Biochemist: The target is a bacterial metal-sensitive transcriptional repressor: MEMEEKKSCCANKTTKRPEEELRKLVNRLSRIEGQVNGVKKMLQNDAYCTDILIQVSACQAAFNSFTKELLASHIKGCVAEGIKNGDEEIVDELVRTLQKLMK

The starting binder is an antibody Fv: VH: QVQLVQSGAEVKKPGSSVKVSCKASGGTSGYVYFSWVRQAPGQGLEYLGEVLLLTGVTNYNKKFKGRVTITADKSTSTAYMELSSLRSEDTAVYYCARTYFRYGPDDDNDEYWGQGTMVTVSS VL: DVVMTQSPLSLPVTLGQPASISCRSSQSLLDDEGNNYLNWFQQRPGQSPRRLIYKGSNRDSGVPDRFSGSGSGTDFTLKISRVEAEDVGVYYCMQYDLDPYTFGQGTKLEIK

Modelled complex:
Amino acid sequence: MEMEEKKSCCANKTTKRPEEELRKLVNRLSRIEGQVNGVKKMLQNDAYCTDILIQVSACQAAFNSFTKELLASHIKGCVAEGIKNGDEEIVDELVRTLQKLMK
Amino acid sequence: QVQLVQSGAEVKKPGSSVKVSCKASGGTSGYVYFSWVRQAPGQGLEYLGEVLLLTGVTNYNKKFKGRVTITADKSTSTAYMELSSLRSEDTAVYYCARTYFRYGPDDDNDEYWGQGTMVTVSS
Amino acid sequence: DVVMTQSPLSLPVTLGQPASISCRSSQSLLDDEGNNYLNWFQQRPGQSPRRLIYKGSNRDSGVPDRFSGSGSGTDFTLKISRVEAEDVGVYYCMQYDLDPYTFGQGTKLEIK
């Protein structure tokens, strides 16, 4: 009787995504990149500190939103599949990751 | 209350360029986008792109990549849209709108539209 | 690009009767916080567009409560509970979840 190999969506620690999902996530990051570059130009042009801080706050909110989307996809995909296959390590990894993200 | 006032109608020849202005009368905060949308006669609405007033950061519809340039002047609360290499298909009313900053501190701010600028491209 | 499909494209309605406009997105506009990145606009004859509904279901200030937005993900509906003469115009849905932002084809609402 052979031991069943656990199927992991992250067998080589990679995540393959449908084109639609990948394009959406890359689009989110592209907008964040633009915002960060805008903050850099504000600094170089002596912009008022409060204006800079508000833009930094917007960058943080955008990253937070991106993180929630990425995490939700991971849970619905890789973690759910790992649970179905009895991979308890994937759940422990998720918990450790969440603890780091939640400070 | 914010009013967006656009520059006047233009008649252009194919191959030329047009630059439309959109001024927020009474000023506006810098935490807004000025978005540009066009409407060909009898047709629907088409998004061109936007600029964040505070930073000058732009997002463009890639359909118009290389032909559209959107800029902003924070000191005058004015956005500009320039469309180059004009074709007869570019005949449209061009609208500006002040829209919310999606990842900003308040994403339910009011949206305002300019009166539109007719651009006619004819040979 | 995200394709937005409206139905019907032409909507004749008797004054005082309800109207319903459908908008379908080629991909989900729902985020994991429950926000739908879809707006509804009204364009009266000869006027600029006006936003009626944002985030799928929230009325803009000054929009009569006979207008309501519903739906989630890929399927959205704008309803007018009792059509008035001033409601004549073209109605557009728009997604702003993914660049470039895209509009539906429009639904022309006419009396009779």

Where do they meet?

Structural biologist: On the target's helices. The light chain faces a basic stretch including target Lys24, Arg28 and Arg31, while the heavy chain covers target Gly34, Gly38, Met42, Ile54, Gln55 and Ala58. Numbering is sequential along each chain. All structures and binding changes are computed, with no measurement to confirm them.

Biochemist: Is the candidate with heavy-chain Tyr103Phe and light-chain Asp97Tyr better, worse or tied?

Structural biologist: Far worse, by prediction. Tyr103 rests against target Ala62 and Ser65, and Asp97 forms salt bridges with target Lys24 and Arg28. The candidate has no reliable pose; losing that charge may matter, but the mutations aren't separated.

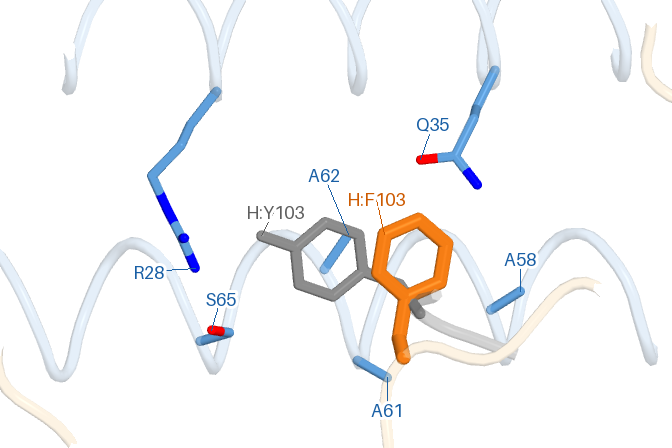
Heavy-chain Tyr103Phe, with the old side chain gray, the new one orange, and target residues including Ala62 and Ser65 blue. Throughout, dashed lines are the polar contacts of just the one model drawn; the description keeps to bonds found in a majority of the models.

Biochemist: Tell me whether heavy-chain Tyr103Arg affects binding.

Structural biologist: It seems to: predicted binding weakens greatly, leaving no dependable pose. The surface at target Ala62 and Ser65 probably suits a ring better than a flexible cation, especially with target Arg28 nearby.

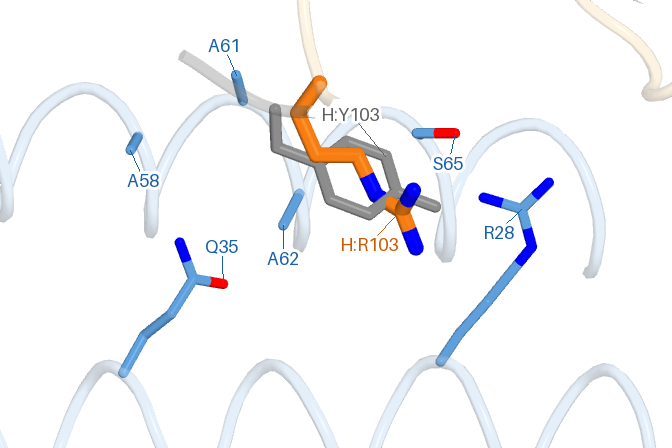
Heavy-chain Tyr103Arg beside target Arg28, Ala62 and Ser65.

Biochemist: Do heavy-chain Leu52Phe and Val57Trp loosen the hold?

Structural biologist: Yes, the modelled hold is much reduced. Leu52 only grazes target Gln55, while Val57 lies against target Gly34. Bulky rings may not fit here, though the candidate's placement is too uncertain to tell.

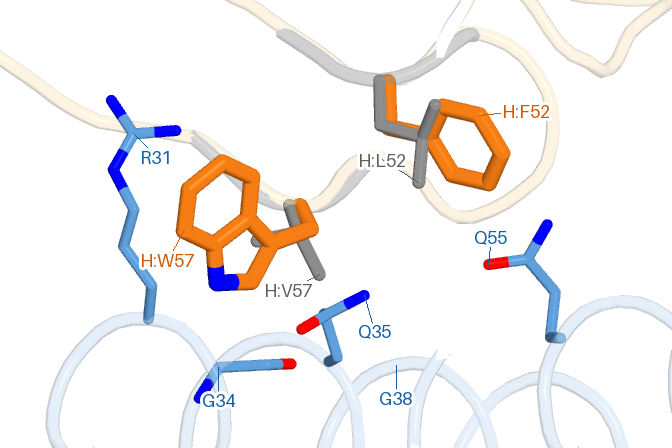
Heavy-chain Leu52Phe and Val57Trp, laid onto the earlier pose near target Gly34 and Gln55.

Biochemist: Do heavy-chain Tyr31Asn and Thr55Ser push affinity up or down?

Structural biologist: Up, in the prediction, so this becomes the template for further mutations. Asn31 keeps tyrosine's contact with target Ile54 but hydrogen-bonds to target Gln55 instead of Asp51. Ser55, like threonine, touches target Gly38, Met42 and Gln55. Either mutation could be responsible.

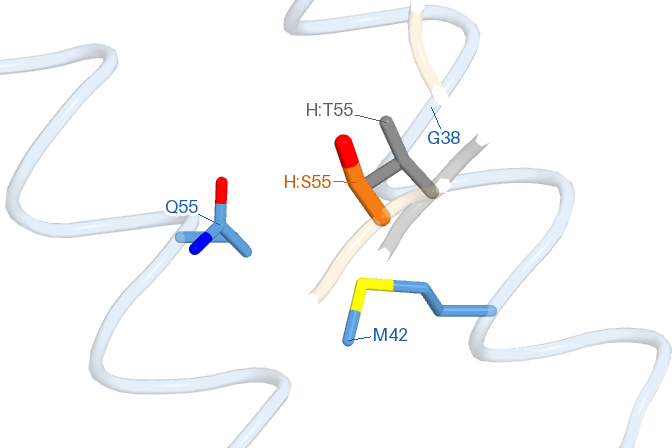
Heavy-chain Thr55Ser beside target Gly38, Met42 and Gln55.

Biochemist: Is the binder worse than the template after heavy-chain Phe101Gln and light-chain Gln27His?

Structural biologist: No, predicted binding is about the same, and the template stays. Gln101 trades packing against target Gln35 and Ala58 for a hydrogen bond to Gln35. His27 still touches target Glu20 but loses the hydrogen bond to target Arg23. These changes may offset each other.

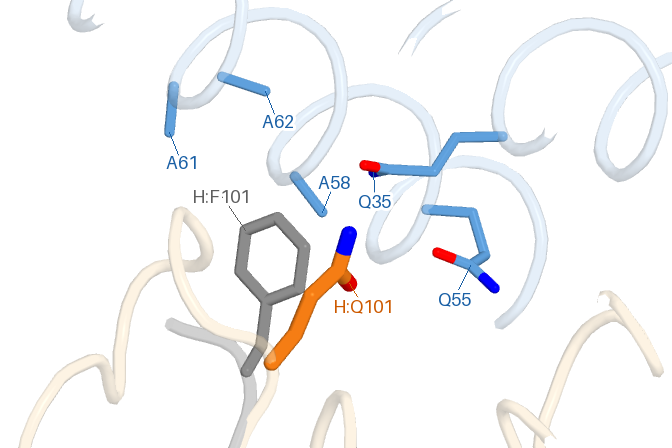
Heavy-chain Phe101Gln near target Gln35 and Ala58.

Biochemist: Would you expect heavy-chain Phe101Leu with light-chain Glu33Asp to destabilise the complex?

Structural biologist: Yes, I expect so. Leu101 keeps target Ala58 but loses Gln35. The shorter Asp33 gives up target Lys68 and, despite a new backbone hydrogen bond to target Glu69, remains close to that like charge. Reduced reach at either position could explain it.

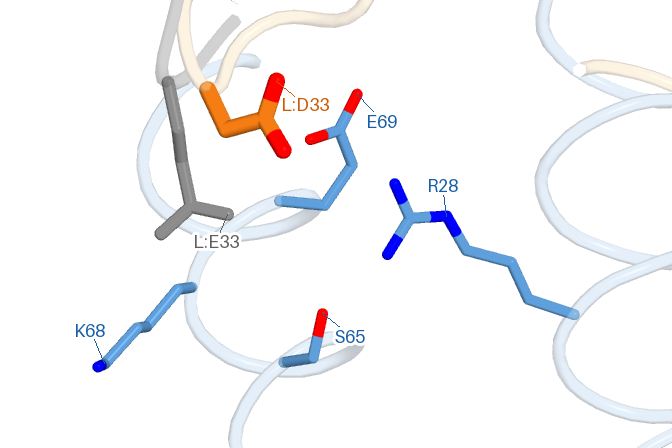
Light-chain Glu33Asp near target Lys68 and Glu69.

Biochemist: How would you rate heavy-chain Ser55Phe with Phe101Leu?

Structural biologist: Far worse, as computed. Phe55 adds contacts with target Gln35 and Val39, but Leu101 leaves target Ala58, and heavy-chain Asn31 and Leu54 both lose target Ile54. A ring against target Gly38 may wedge the neighbouring residues away.

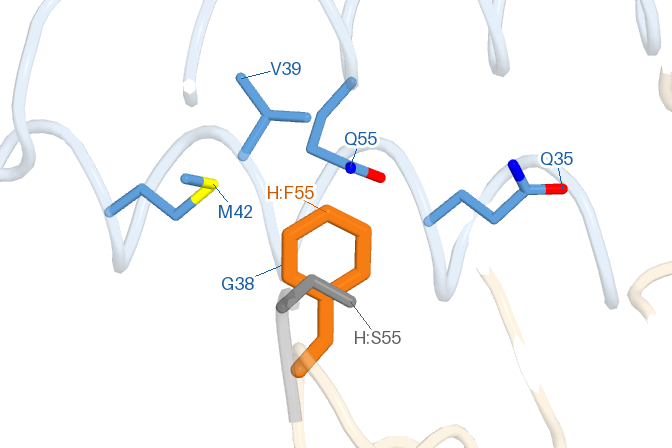
Heavy-chain Ser55Phe beside target Gln35, Gly38 and Val39.

Biochemist: Does heavy-chain Ser55Thr alone affect binding?

Structural biologist: Apparently: predicted binding weakens. Threonine meets the same target residues, yet heavy-chain Asn31 and Leu54 again lose target Ile54. Even an extra methyl seems to crowd this spot, suggesting that serine contributes to the earlier gain.

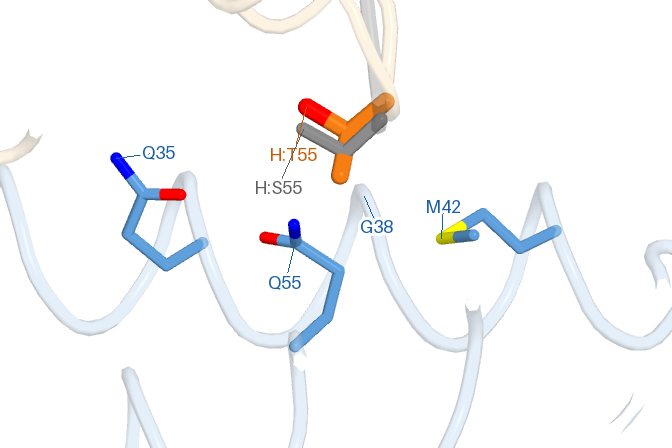
Heavy-chain Ser55Thr beside target Gly38, Met42 and Gln55.

Biochemist: Does heavy-chain Leu52Lys reduce the hold?

Structural biologist: Yes, the modelled hold is reduced. Lysine hydrogen-bonds to target Gln55, which leucine hardly reaches, but heavy-chain Ser55 loses that residue and heavy-chain Phe101 loses target Ala58. Accommodating a long, charged side chain probably costs more than the bond returns.

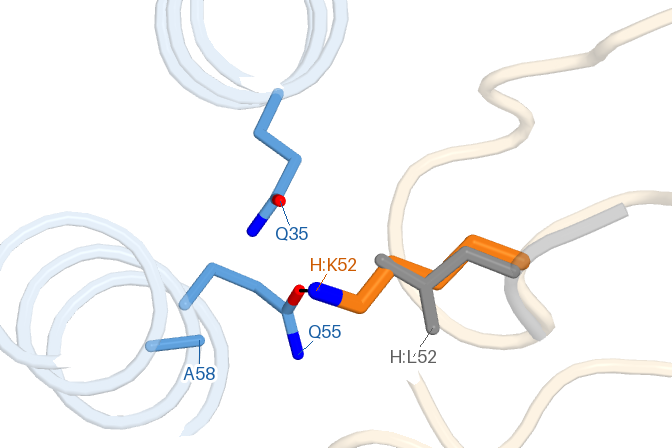
Heavy-chain Leu52Lys near target Gln55 and Ala58.

Biochemist: Which way does affinity move with heavy-chain Asn31Phe and light-chain Asp31Asn?

Structural biologist: Down, by prediction. The phenylalanine spreads over target Ile54, Ser57 and Ala58 but cannot hydrogen-bond to target Gln55. The light-chain asparagine forfeits a salt bridge to target Arg28. Added packing seemingly fails to repay those polar losses.

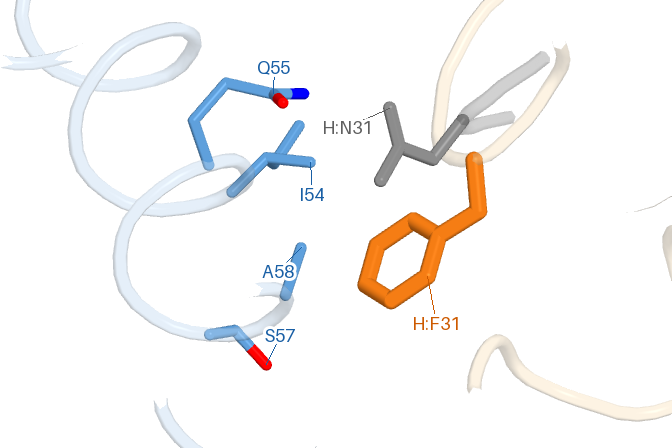
Heavy-chain Asn31Phe near target Ile54, Gln55, Ser57 and Ala58.

Biochemist: Do light-chain Asp31Thr and Asp99Gln make a poorer binder than the template?

Structural biologist: Yes, predicted binding is far poorer. Asp31 pairs with target Arg28, while Asp99 pairs with target Arg31 and contacts Asn27. No credible pose emerges, plausibly because both mutations remove charges facing the basic stretch.

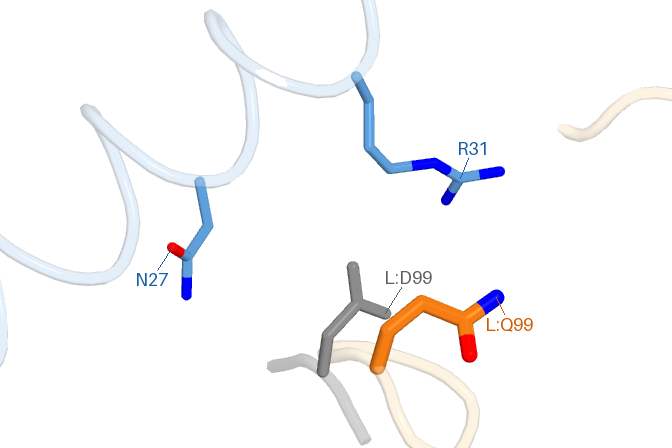
Light-chain Asp99Gln near target Asn27 and Arg31.

Biochemist: Would heavy-chain Leu54Val with light-chain Asp99Gly destabilise the complex?

Structural biologist: Yes, severely in the model, and the pose is unresolved. Valine may fall short of target Ile54 and Gln55, which leucine touches, and glycine cannot form the salt bridge to target Arg31. Their separate costs are unknown.

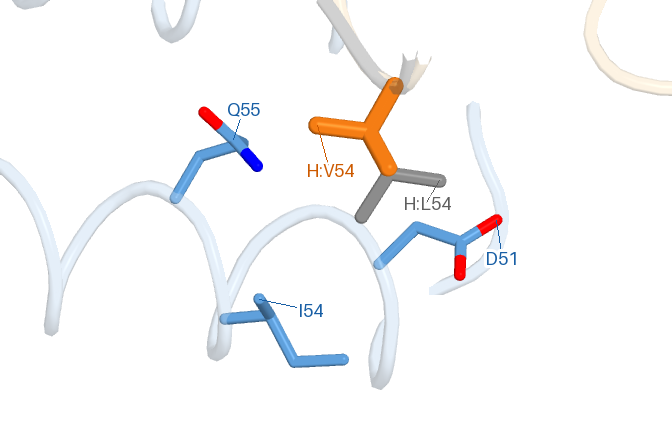
Heavy-chain Leu54Val, laid onto the earlier pose near target Ile54 and Gln55.

Biochemist: Better, worse or tied for heavy-chain Thr28Ser with light-chain Leu98Val?

Structural biologist: Predicted to be far worse, with no trustworthy pose. Thr28 has no consistent target contact, whereas Leu98 leans on target Arg23 and Asn27. Shortening the leucine is the likelier cause, though it isn't isolated.

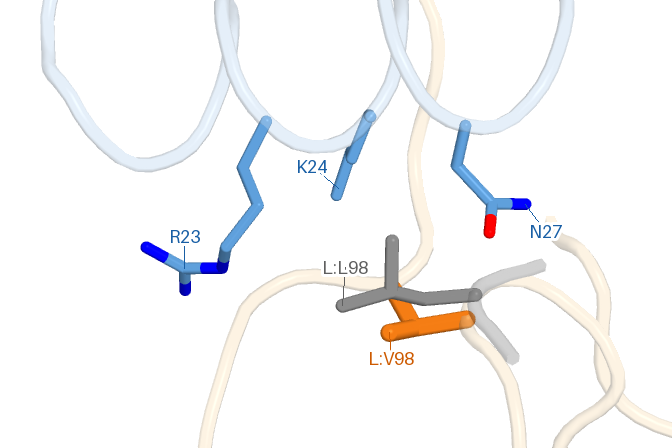
Light-chain Leu98Val beside target Arg23, Lys24 and Asn27.

Biochemist: Tell me whether heavy-chain Asn59Trp with light-chain Asp31His changes binding.

Structural biologist: Not appreciably in the prediction, so the template stays. Trp59 keeps target Arg31 and adds Gln35. His31 replaces the salt bridge to target Arg28 with hydrogen bonds and packing to both Arg28 and Glu69, which may compensate.

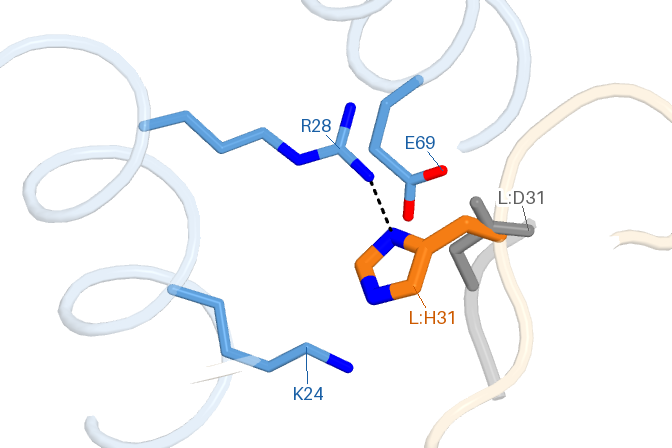
Light-chain Asp31His near target Arg28 and Glu69.

Biochemist: Do heavy-chain Leu52Asn and light-chain Tyr101Phe weaken the hold?

Structural biologist: No, the modelled hold becomes firmer, and this is the new template. Asn52 gains a hydrogen bond to target Gln55, as lysine does, but is compact and neutral, which may suit the space. Light-chain Phe101 still lies against target Arg31, without tyrosine's hydrogen bond. Neither mutation can be credited alone.

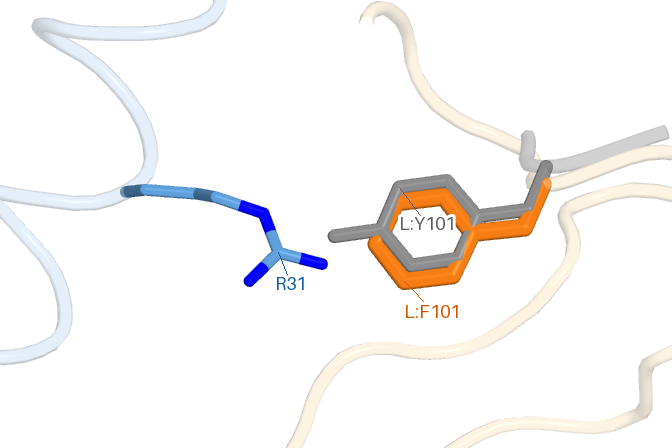
Light-chain Tyr101Phe beside target Arg31.

Biochemist: Does heavy-chain Leu54Arg send affinity up or down?

Structural biologist: Sharply down, as computed. Leucine sits against target Asp51 and Ile54. Arginine could in principle pair with that aspartate, but no convincing pose appears; its length and charge probably fit poorly beside the isoleucine.

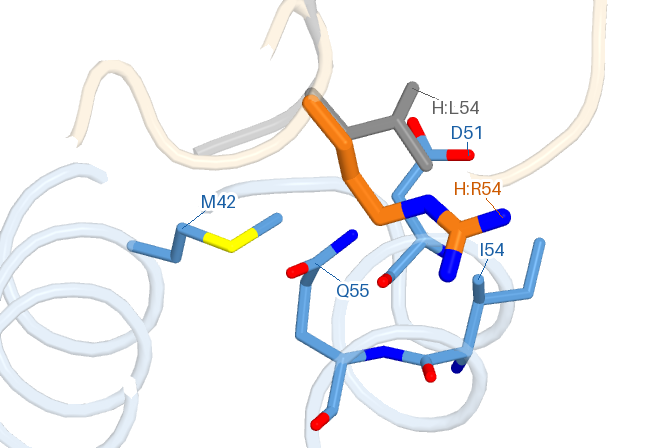
Heavy-chain Leu54Arg, laid onto the earlier pose near target Asp51 and Ile54.

Biochemist: Is the binder worse after light-chain Asp32Ser?

Structural biologist: No, it is predicted to bind better and becomes the template. Aspartate forms a salt bridge with target Lys76 but sits close to the acidic target Glu69. Serine keeps the backbone hydrogen bond to Glu69 and adds a side-chain one. That bond and the relieved repulsion apparently outweigh losing both the Lys76 bridge and the one between light-chain Asp31 and target Arg28.

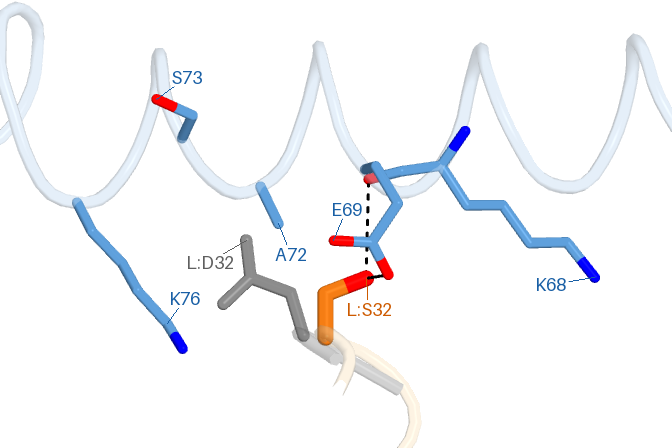
Light-chain Asp32Ser near target Glu69 and Lys76.

Biochemist: Would heavy-chain Phe101Leu alone destabilise the complex?

Structural biologist: No, predicted stability is about the same, and phenylalanine stays. Leucine loses target Ala58 and merely brushes Gln35, but heavy-chain Leu54 and Ser55 pick up target Gln55 and Gly38, respectively. This tolerance hints that its partner mutations drive the earlier losses, although the template differs.

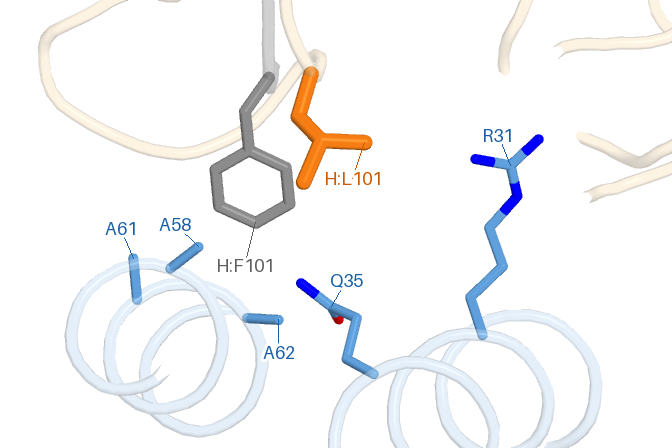
Heavy-chain Phe101Leu near target Gln35 and Ala58.

Biochemist: Which candidate is best overall?

Structural biologist: The one carrying heavy-chain Tyr31Asn, Leu52Asn and Thr55Ser with light-chain Asp32Ser and Tyr101Phe. It has a confidently modelled interface and is predicted to bind far better than the start: VH: QVQLVQSGAEVKKPGSSVKVSCKASGGTSGNVYFSWVRQAPGQGLEYLGEVNLLSGVTNYNKKFKGRVTITADKSTSTAYMELSSLRSEDTAVYYCARTYFRYGPDDDNDEYWGQGTMVTVSS VL: DVVMTQSPLSLPVTLGQPASISCRSSQSLLDSEGNNYLNWFQQRPGQSPRRLIYKGSNRDSGVPDRFSGSGSGTDFTLKISRVEAEDVGVYYCMQYDLDPFTFGQGTKLEIK

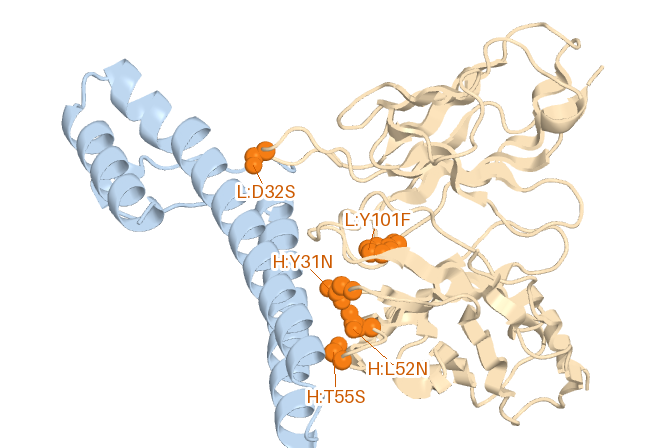
The final complex, with the target pale blue, the binder pale orange and the mutated side chains as orange spheres.

Biochemist: What does this target want from a binder?

Structural biologist: In the light chain, the predictions favor acidic Asp97 and Asp99 facing target Lys24 and Arg31, with Leu98 and an aromatic residue at 101 packing alongside. Position 32 does better small, polar and neutral beside target Glu69.

In the heavy chain, they favor compact hydrogen-bonding residues at 31 and 52 around target Gln55, leucine at 54 against target Ile54, serine at 55, and tyrosine at 103 over target Ala62 and Ser65. Heavy-chain 101 is more forgiving.

They disfavor extra bulk at heavy-chain 55, long cations at heavy-chain 52, 54 and 103, and removing the acids at light-chain 97 and 99. Preferences drawn only from paired mutations, including those acids and both asparagines, are less certain.